Antibody Fv mutants against a Salibacter nucleotidyltransferase domain-containing protein

Target sequence: MDHGLTQFTIDRIREILGRYPQVQKAILIGDRARGDYGDKTDIELALEGKDIDISLLFMIDNDLVDLLLPYEVDLIRFSRVKNPELKKHIEEEGETLFEK

Starting heavy and light chains, each numbered sequentially: VH: EVKLEESGGGLVQPGGSMKLSCVASGFSDRIYAVNWVRQSPEKGLEWVAEIQFDKYDTVTYYAESVKGRFTISSDKSKRSVYLQMNNLRAEDTGIYFCSLRYSFVFYWGQGTLVTVSS VL: QAVVTQESALTTSPGETVTLTCRSSTGAITTNQYPNWVQEKPDHLFTGLIGGVSTREPGVPARFSGSLIGDKAALTITGAQTDDEAIYFCALYYSDHQVFGGGTKLTVL

Structure prediction before any mutation:
């Protein structure tokens, strides 16, 4: 899938996500998943797992910020998605970047 | 600089309604939560409600003492969070604070007084 | 629901080290409860101090530190100052609610 991310960047993200046993799966969504990206297009990740609360999101976000990427990594909790069109987008156009 | 401004407090009779507002600015729109916390001489600090923001969705939680009577909501275009309080009781009297949770940091507003009395 | 317990009052002197504690009725406090500390000064001026056990918030003086000690969360003031006279609250987070302690009134004489 063409999302414009280097394998090095993907591996760094996978290492961080792997530190958190609650995170079972991370799905790339949004503009990068659609192929609509530039050099500074943000990464959007839908996280799946057990007991992913906002405190965990803060911890993961802080680790990702420490990577000093030229774009942001936006986290959402897939289990909390209510919007049917967003759910459909994640299921049909999302690309799994991390899975235990 | 993070700024939080509460408004909407005042005097209300038991059984009445009131809507509090919190305008929050000066922070990233990434992941954050806004809480309402109240303070009274009898109970000290008491958490009331929380609204959590993901990029596309929100999650709300309520203290048991206010479930069914209070509703937390937001209008992102106005950078505002609201607390609709219905069927108010004397024990709801207190100073209501808006508190922003962002990363490891908690920011607090100045508070708005709600008095529920005949 | 959890009950969060703090000392009701403590007295210290300028230059001394004082430790305030926070205990949960449900068991040991860990990072999972995201323990945090808030200072209240007159009139109802609340300032966050410590989040996530030990992280000082921006602008908080280095004399304030947070830790876990045994089953409790702790706020230590190393070299207390008269301006540290205040009420200090501990808060714990659970997945769908949070609980504040009753607050510790610190007197610095």
């Amino acid at each position: 899938m063409d999302h414009g991310l280097t394998q090095f960047t993907i591996d760094r993200i996978r290492e961080i996500l792997g530190r958190y046993p609650q995170v079972q799966k991370a799905i790339l969504i949004g503009d990068r998943a659609r192929g609509d990206y530039g050099d500074k297009t943000d990464i959007e990740l839908a996280l799946e797992g057990k007991d992913i609360d906002i405190s965990l999101l803060f911890m993961i976000d802080n680790d990702l910020v420490d990577l000093l990427l030229p774009y942001e990594v936006d986290l959402i909790r897939f289990s909390r998605v209510k919007n049917p069109e967003l759910k459909k987008h994640i299921e049909e156009e999302g690309e799994t970047l991390f899975e235990k | 600089e993070v700024k939080l401004e509460e408004s909407g407090g005042g005097l209300v009779q038991p059984g009445g309604s009131m809507k509090l507002s919190c305008v929050a600015s000066g922070f990233s729109d990434r992941i954050y939560a806004v809480n309402w916390v109240r303070q009274s001489p009898e109970k000290g600090l008491e958490w009331v409600a929380e609204i959590q923001f993901d990029k596309y969705d929100t999650v709300t939680y309520y203290a048991e003492s206010v479930k069914g009577r209070f509703t937390i909501s937001s209008d992102k275009s106005k950078r505002s969070v609201y607390l609709q309080m219905n069927n108010l009781r004397a024990e709801d009297t207190g100073i209501y604070f808006c508190s922003l949770r962002y990363s490891f940091v908690f920011y607090w507003g100045q508070g708005t007084l709600v008095t529920v009395s005949s | 629901q959890a009950v969060v317990t703090q000392e009701s009052a403590l007295t210290t002197s300028p230059g001394e080290t004082v430790t305030l504690t926070c205990r949960s009725s449900t068991g040991a406090i860990t990072t999972n409860q995201y323990p945090n500390w808030v200072q209240e000064k007159p009139d109802h001026l609340f300032t966050g101090l410590i989040g996530g056990v030990s992280t000082r918030e921006p602008g908080v003086p280095a004399r304030f530190s947070g830790s876990l000690i045994g089953d409790k969360a702790a706020l230590t003031i190393t070299g207390a100052q008269t301006d540290d006279e205040a009420i200090y609250f501990c808060a714990l987070y659970y997945s769908d609610h949070q609980v504040f302690g009753g607050g510790t009134k610190l007197t610095v004489l």

All structures and binding changes here were predicted by computation, not measured.

1. Status of heavy p.Tyr56Glu: predicted affinity fell sharply versus the starting design. In CDR-H2, Tyr56 had hydrogen-bonded to target Glu44 and packed against Glu44, Ile76 and Leu86. Glutamate kept only the Leu86 contact, and heavy Arg30 and Gln52 also lost hydrogen bonds. A carboxylate probably suited neither the acidic neighbor nor the hydrophobic surface the ring had covered.

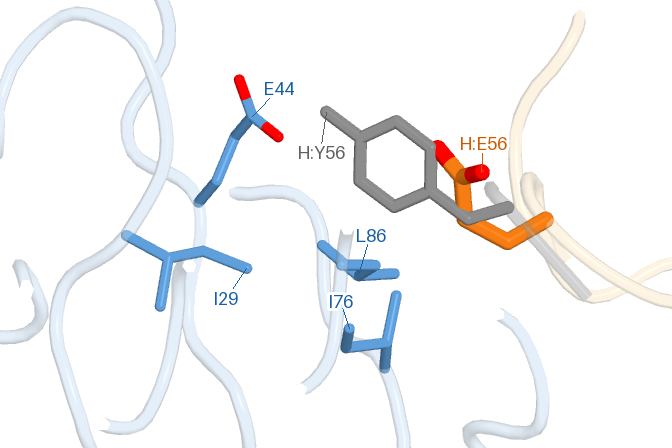
Heavy p.Tyr56Glu, with the old side chain in gray, the new one in orange and target Ile29, Glu44, Ile76 and Leu86 in blue. Dashes in these pictures mark polar contacts in a single prediction; the text counts only contacts that most of the models share.

2. The binder was altered by heavy p.Asp57Asn, and its predicted grip tightened. Asp57 in CDR-H2 had only grazed the target around Arg80 to Leu86, whereas asparagine packed on target Val81. Light Asn32 also gained a hydrogen bond to target Gln22. A neutral amide may have been easier to bury beside valine than a charge. This mutant became the best design so far.

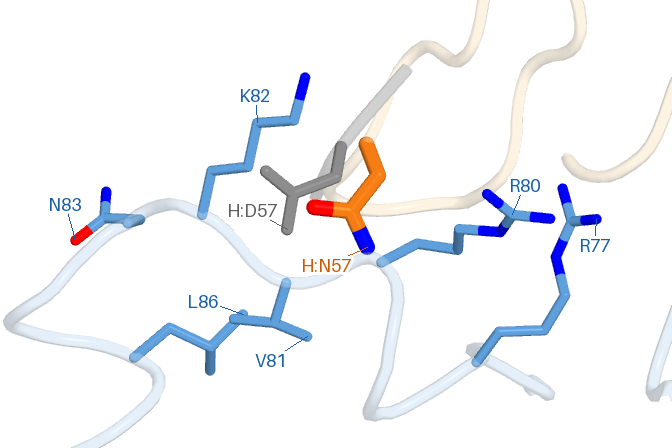
Heavy p.Asp57Asn with target Arg80, Val81, Lys82 and Leu86.

3. With light p.Tyr93His, engagement was predicted to be enhanced. Tyr93 in CDR-L3 had made no consistent contact, and histidine only brushed target Ser55, too little to explain the gain. The mutation was carried forward.

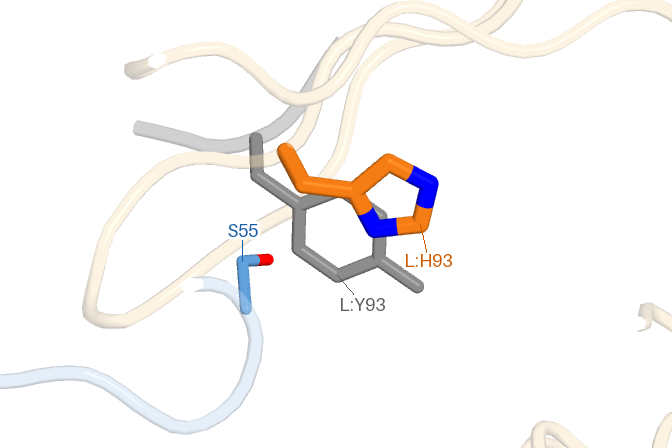
Light p.Tyr93His with target Ser55.

4. Status of heavy p.Arg101Tyr: computed affinity diminished versus the best design so far. Arg101 in CDR-H3 had hydrogen-bonded to target Ser55 and packed on Ser55 and Phe58. Tyrosine kept the bond and the Phe58 contact but packed on Ile54 instead of Ser55, while heavy Ser103 lost its hydrogen bond to target Asn62. Arginine's flexibility or charge may have mattered, and it stayed.

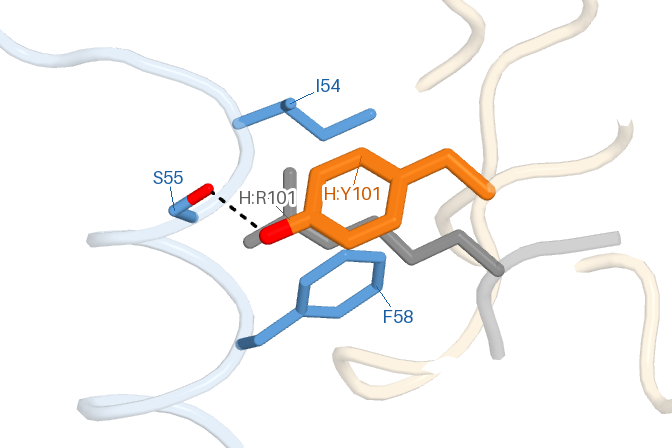
Heavy p.Arg101Tyr with target Ile54, Ser55 and Phe58.

5. The binder took on light p.Tyr34Trp, and its modelled grip stayed about the same. Tyr34 in CDR-L1 had rested on Ser55 and Met59 of a target helix, and tryptophan additionally reached Phe58. The larger ring apparently fitted without net benefit and was not kept.

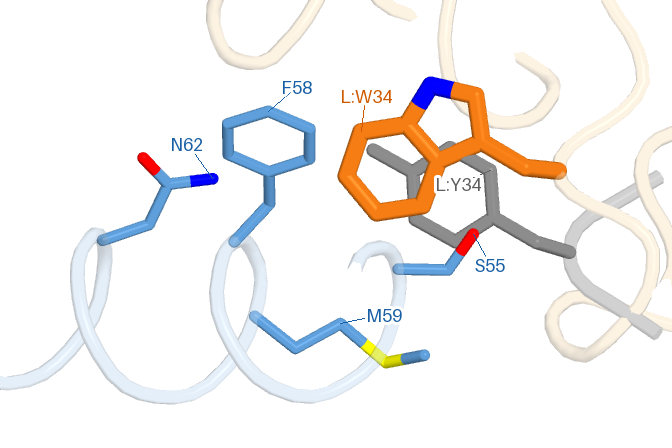
Light p.Tyr34Trp with target Ser55, Phe58, Met59 and Asn62.

6. With heavy p.Val59Tyr, engagement was expected to be preserved. Val59 in CDR-H2 had packed on target Arg80, and tyrosine added Arg77. However, heavy Tyr56 lost its packing on target Glu44, as did heavy Asn57 on Arg80. The gains and losses may have cancelled, and valine remained.

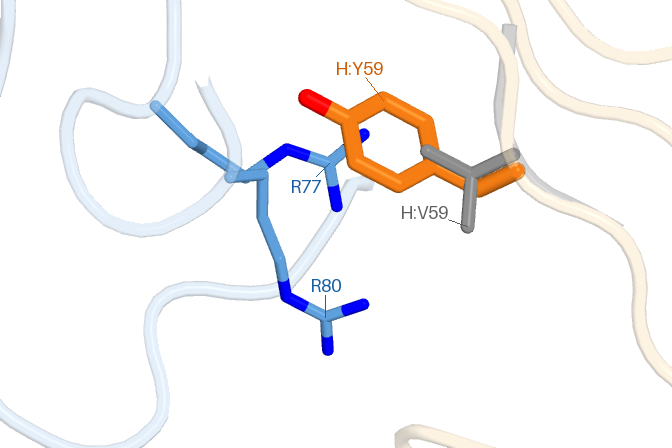
Heavy p.Val59Tyr with target Arg77 and Arg80.

7. Status of heavy p.Arg101Leu: predicted affinity dropped below that of the best design so far. Leucine still lay against target Phe58 but gave up arginine's packing and hydrogen bond with Ser55. The heavy Lys55 salt bridge to target Glu44 and the heavy Ser103 bond to target Asn62 also disappeared. Hydrophobic contact alone seemed insufficient here, and the mutation was discarded.

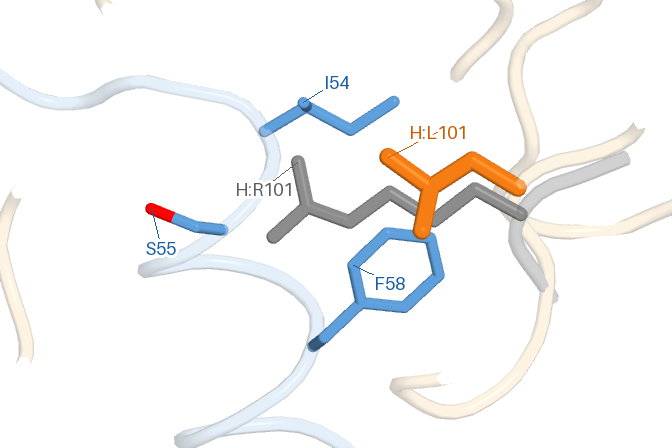
Heavy p.Arg101Leu with target Ile54, Ser55 and Phe58.

8. Heavy p.Tyr32Arg altered the binder, and its computed grip loosened greatly. Tyr32 in CDR-H1 had scarcely met target Ile54 and Phe58. Arginine packed on Leu57 and Phe58, formed a salt bridge with Asp61 and hydrogen-bonded to the Leu75 backbone. But the pose shifted: heavy Arg30 lost its own bridge to Asp61, and heavy Ile31 left Ile54 and Phe58. The new arginine seemed to compete with well-placed neighbors and was not retained.

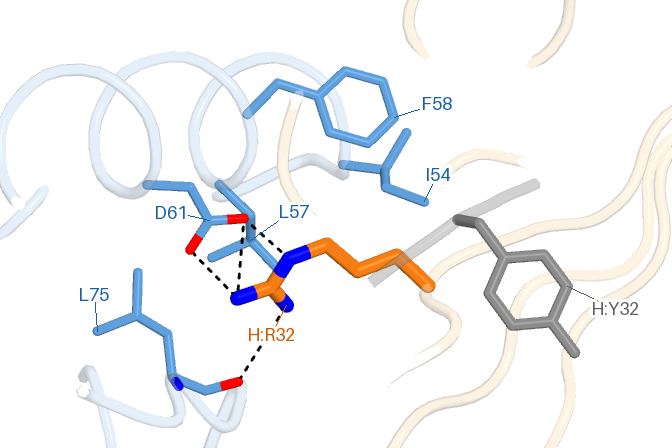
Heavy p.Tyr32Arg with target Leu57, Phe58, Asp61 and Leu75.

9. With heavy p.Ala33Ser, predicted engagement was essentially preserved. Ala33 in CDR-H1 had skimmed target Ile54 and Phe58, and serine skimmed only Ile54. The added hydroxyl found no target partner, which may explain the indifference. Alanine stayed.

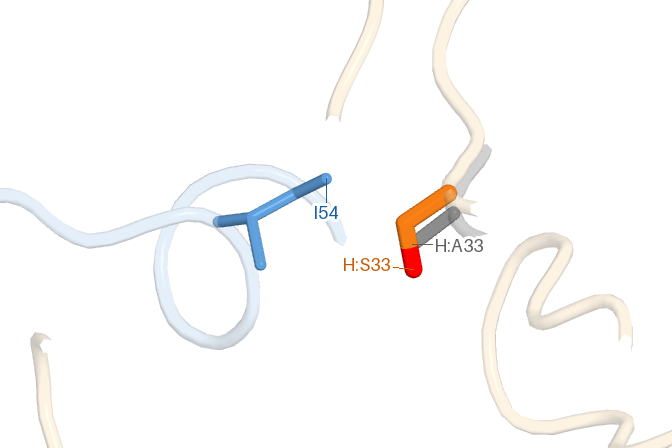
Heavy p.Ala33Ser with target Ile54.

10. Status of light p.Tyr34Phe: modelled affinity improved over the best design so far. Phenylalanine packed on target Ser55 and Met59 as tyrosine had. Heavy Phe104 gained packing on target Met59 and Asn62, although heavy Ser103 lost its bond to Asn62. Since tryptophan had brought no gain, a compact, wholly nonpolar ring perhaps suited the methionine surface best. The mutation was adopted.

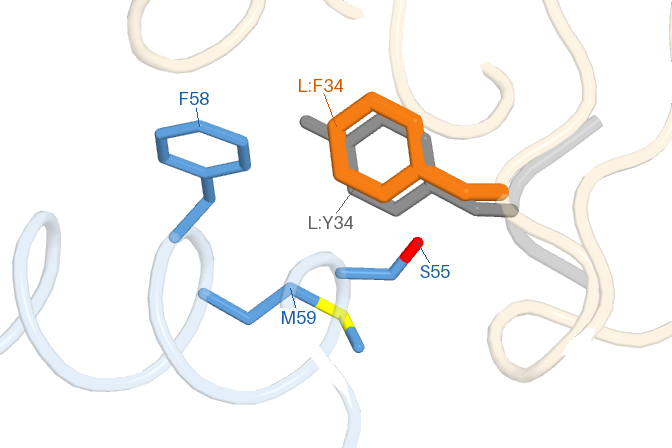
Light p.Tyr34Phe with target Ser55, Phe58 and Met59.

11. The binder received heavy p.Asp54Glu, and its predicted grip held about steady. Asp54 in CDR-H2 had made only marginal contact with target Leu75, Ile76 and Arg77. The longer glutamate packed on Leu57 and engaged Arg77 through a salt bridge and a backbone hydrogen bond. Why these contacts brought no gain was unclear, and aspartate remained.

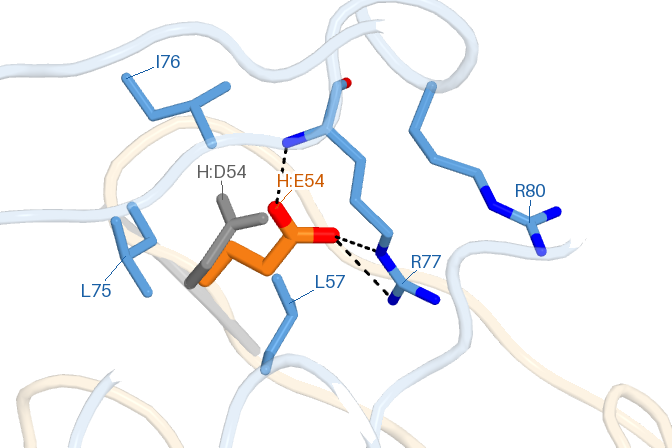
Heavy p.Asp54Glu with target Leu57, Leu75, Ile76 and Arg77.

12. With heavy p.Asn57Pro, engagement was predicted to be severely impaired. Asn57 had packed on target Arg80, whereas proline made no lasting contact and the binder adopted a different pose. Proline restricts the backbone and lacks an amide hydrogen, so it may have distorted CDR-H2. Asparagine was kept.

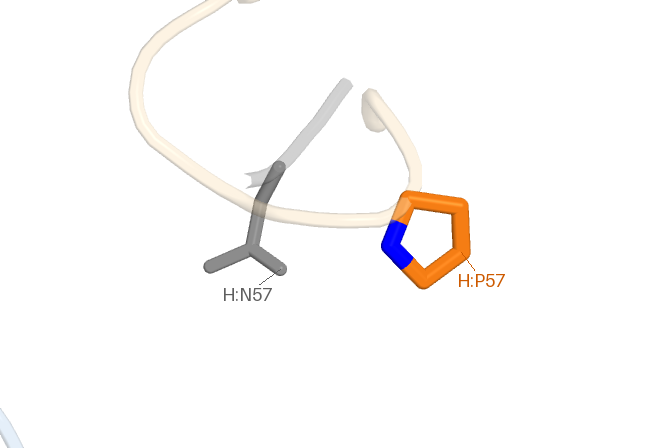
Heavy p.Asn57Pro, with the old binder laid onto the new pose and no target residue close enough to draw.

13. Status of light p.Asn32Gln: computed affinity was roughly retained. Asn32 in CDR-L1 had hydrogen-bonded to target Gln22, which the longer glutamine hardly reached. That bond was probably worth little. The best design so far was unchanged.

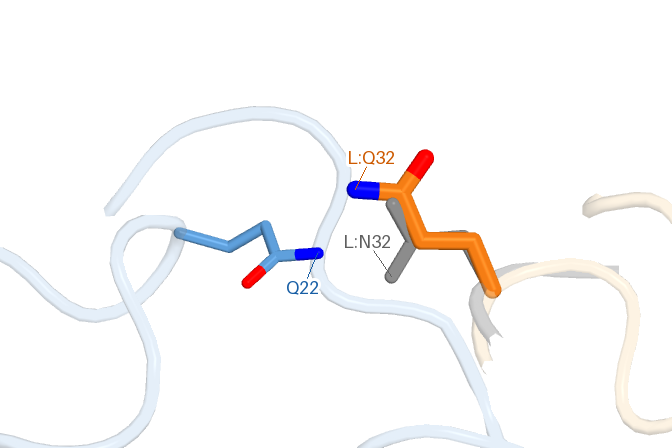
Light p.Asn32Gln with target Gln22.

14. The binder was altered by heavy p.Arg101Phe, and its modelled grip loosened. Phenylalanine packed on target Ile54 and Phe58 but lost arginine's contacts with Ser55, and the mutation was dropped. Tyrosine had kept the hydrogen bond and still fared worse, so that bond alone could not explain arginine's advantage. Every replacement lacked both the positive charge and the packing on Ser55, and either may have counted.

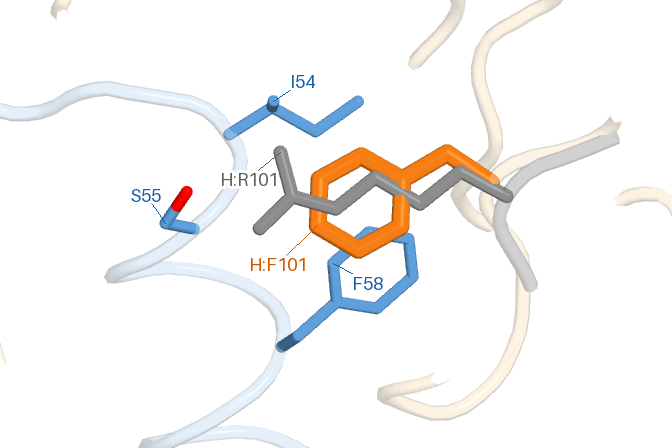
Heavy p.Arg101Phe with target Ile54, Ser55 and Phe58.

15. With light p.Tyr94Phe, engagement was expected to remain much as it was. Both rings at this CDR-L3 position lay at the fringe of target Asp53, so the hydroxyl apparently contributed little. Tyrosine stayed.

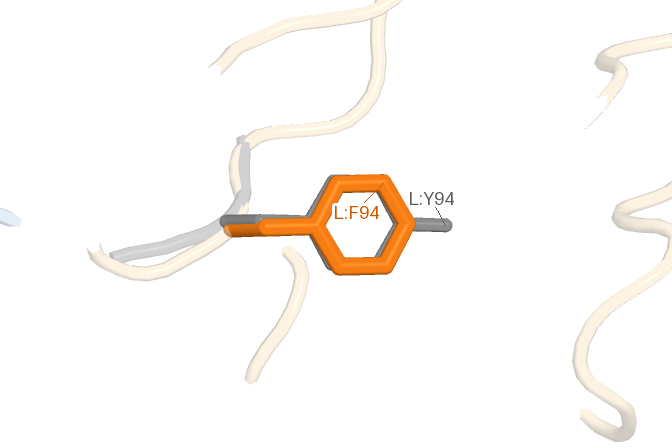
Light p.Tyr94Phe, with no target residue close enough to draw.

16. Status of heavy p.Ile31Leu: predicted affinity rose above that of the best design so far. Ile31 in CDR-H1 had packed on target Ile54 and Phe58. Leucine kept both and added Leu57, while heavy Asp54 gained packing on target Ile76. Isoleucine had reached Leu57 in some earlier models, so leucine's different branching may simply have fitted this hydrophobic helix face more consistently. The mutation was kept.

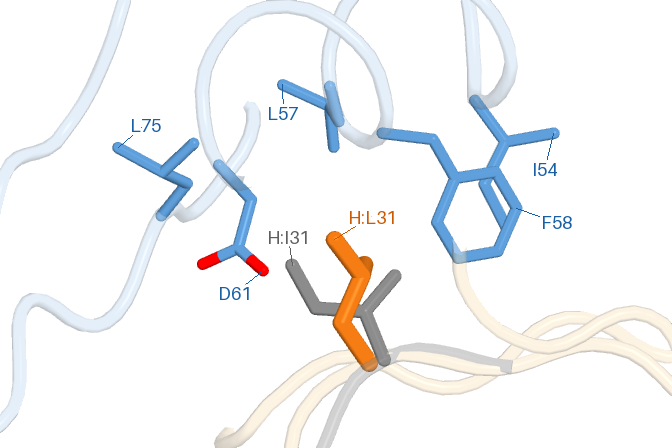
Heavy p.Ile31Leu with target Ile54, Leu57 and Phe58.

The best design overall carried heavy p.Ile31Leu + p.Asp57Asn and light p.Tyr34Phe + p.Tyr93His. It was predicted to bind far better than the starting design, with a confidently modelled interface.

Final sequences: VH: EVKLEESGGGLVQPGGSMKLSCVASGFSDRLYAVNWVRQSPEKGLEWVAEIQFDKYNTVTYYAESVKGRFTISSDKSKRSVYLQMNNLRAEDTGIYFCSLRYSFVFYWGQGTLVTVSS VL: QAVVTQESALTTSPGETVTLTCRSSTGAITTNQFPNWVQEKPDHLFTGLIGGVSTREPGVPARFSGSLIGDKAALTITGAQTDDEAIYFCALHYSDHQVFGGGTKLTVL

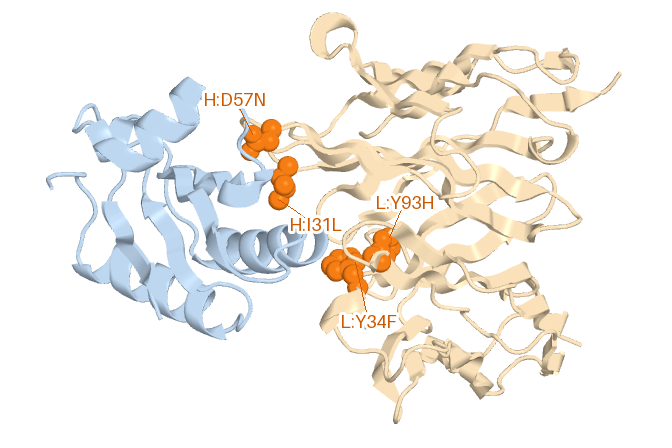
The final complex, with the target in pale blue, the binder in pale orange and side chains that differ from the start as orange spheres.

On the target's helical face, the predictions favored nonpolar side chains of moderate size: leucine at heavy 31 against Ile54, Leu57 and Phe58, and phenylalanine at light 34 and heavy 104 against Met59. They preferred arginine at heavy 101, beside target Ser55 and Phe58. The target's acidic patch was met by heavy Arg30 (Asp61, Glu72 and Asp74) and heavy Lys55 (Glu44 and Asp74), though neither was varied. Tyrosine at heavy 56 supplied both a hydrogen bond to target Glu44 and a ring over Ile76 and Leu86. Neutral asparagine was favored at heavy 57, beside target Arg80 and Val81, as was histidine at light 93, for unclear reasons.

The predictions argued against glutamate at heavy 56, proline at heavy 57, arginine at heavy 32, and aromatic or aliphatic replacements at heavy 101. Extra contacts alone did not ensure a predicted gain, particularly when they came at the expense of existing ones.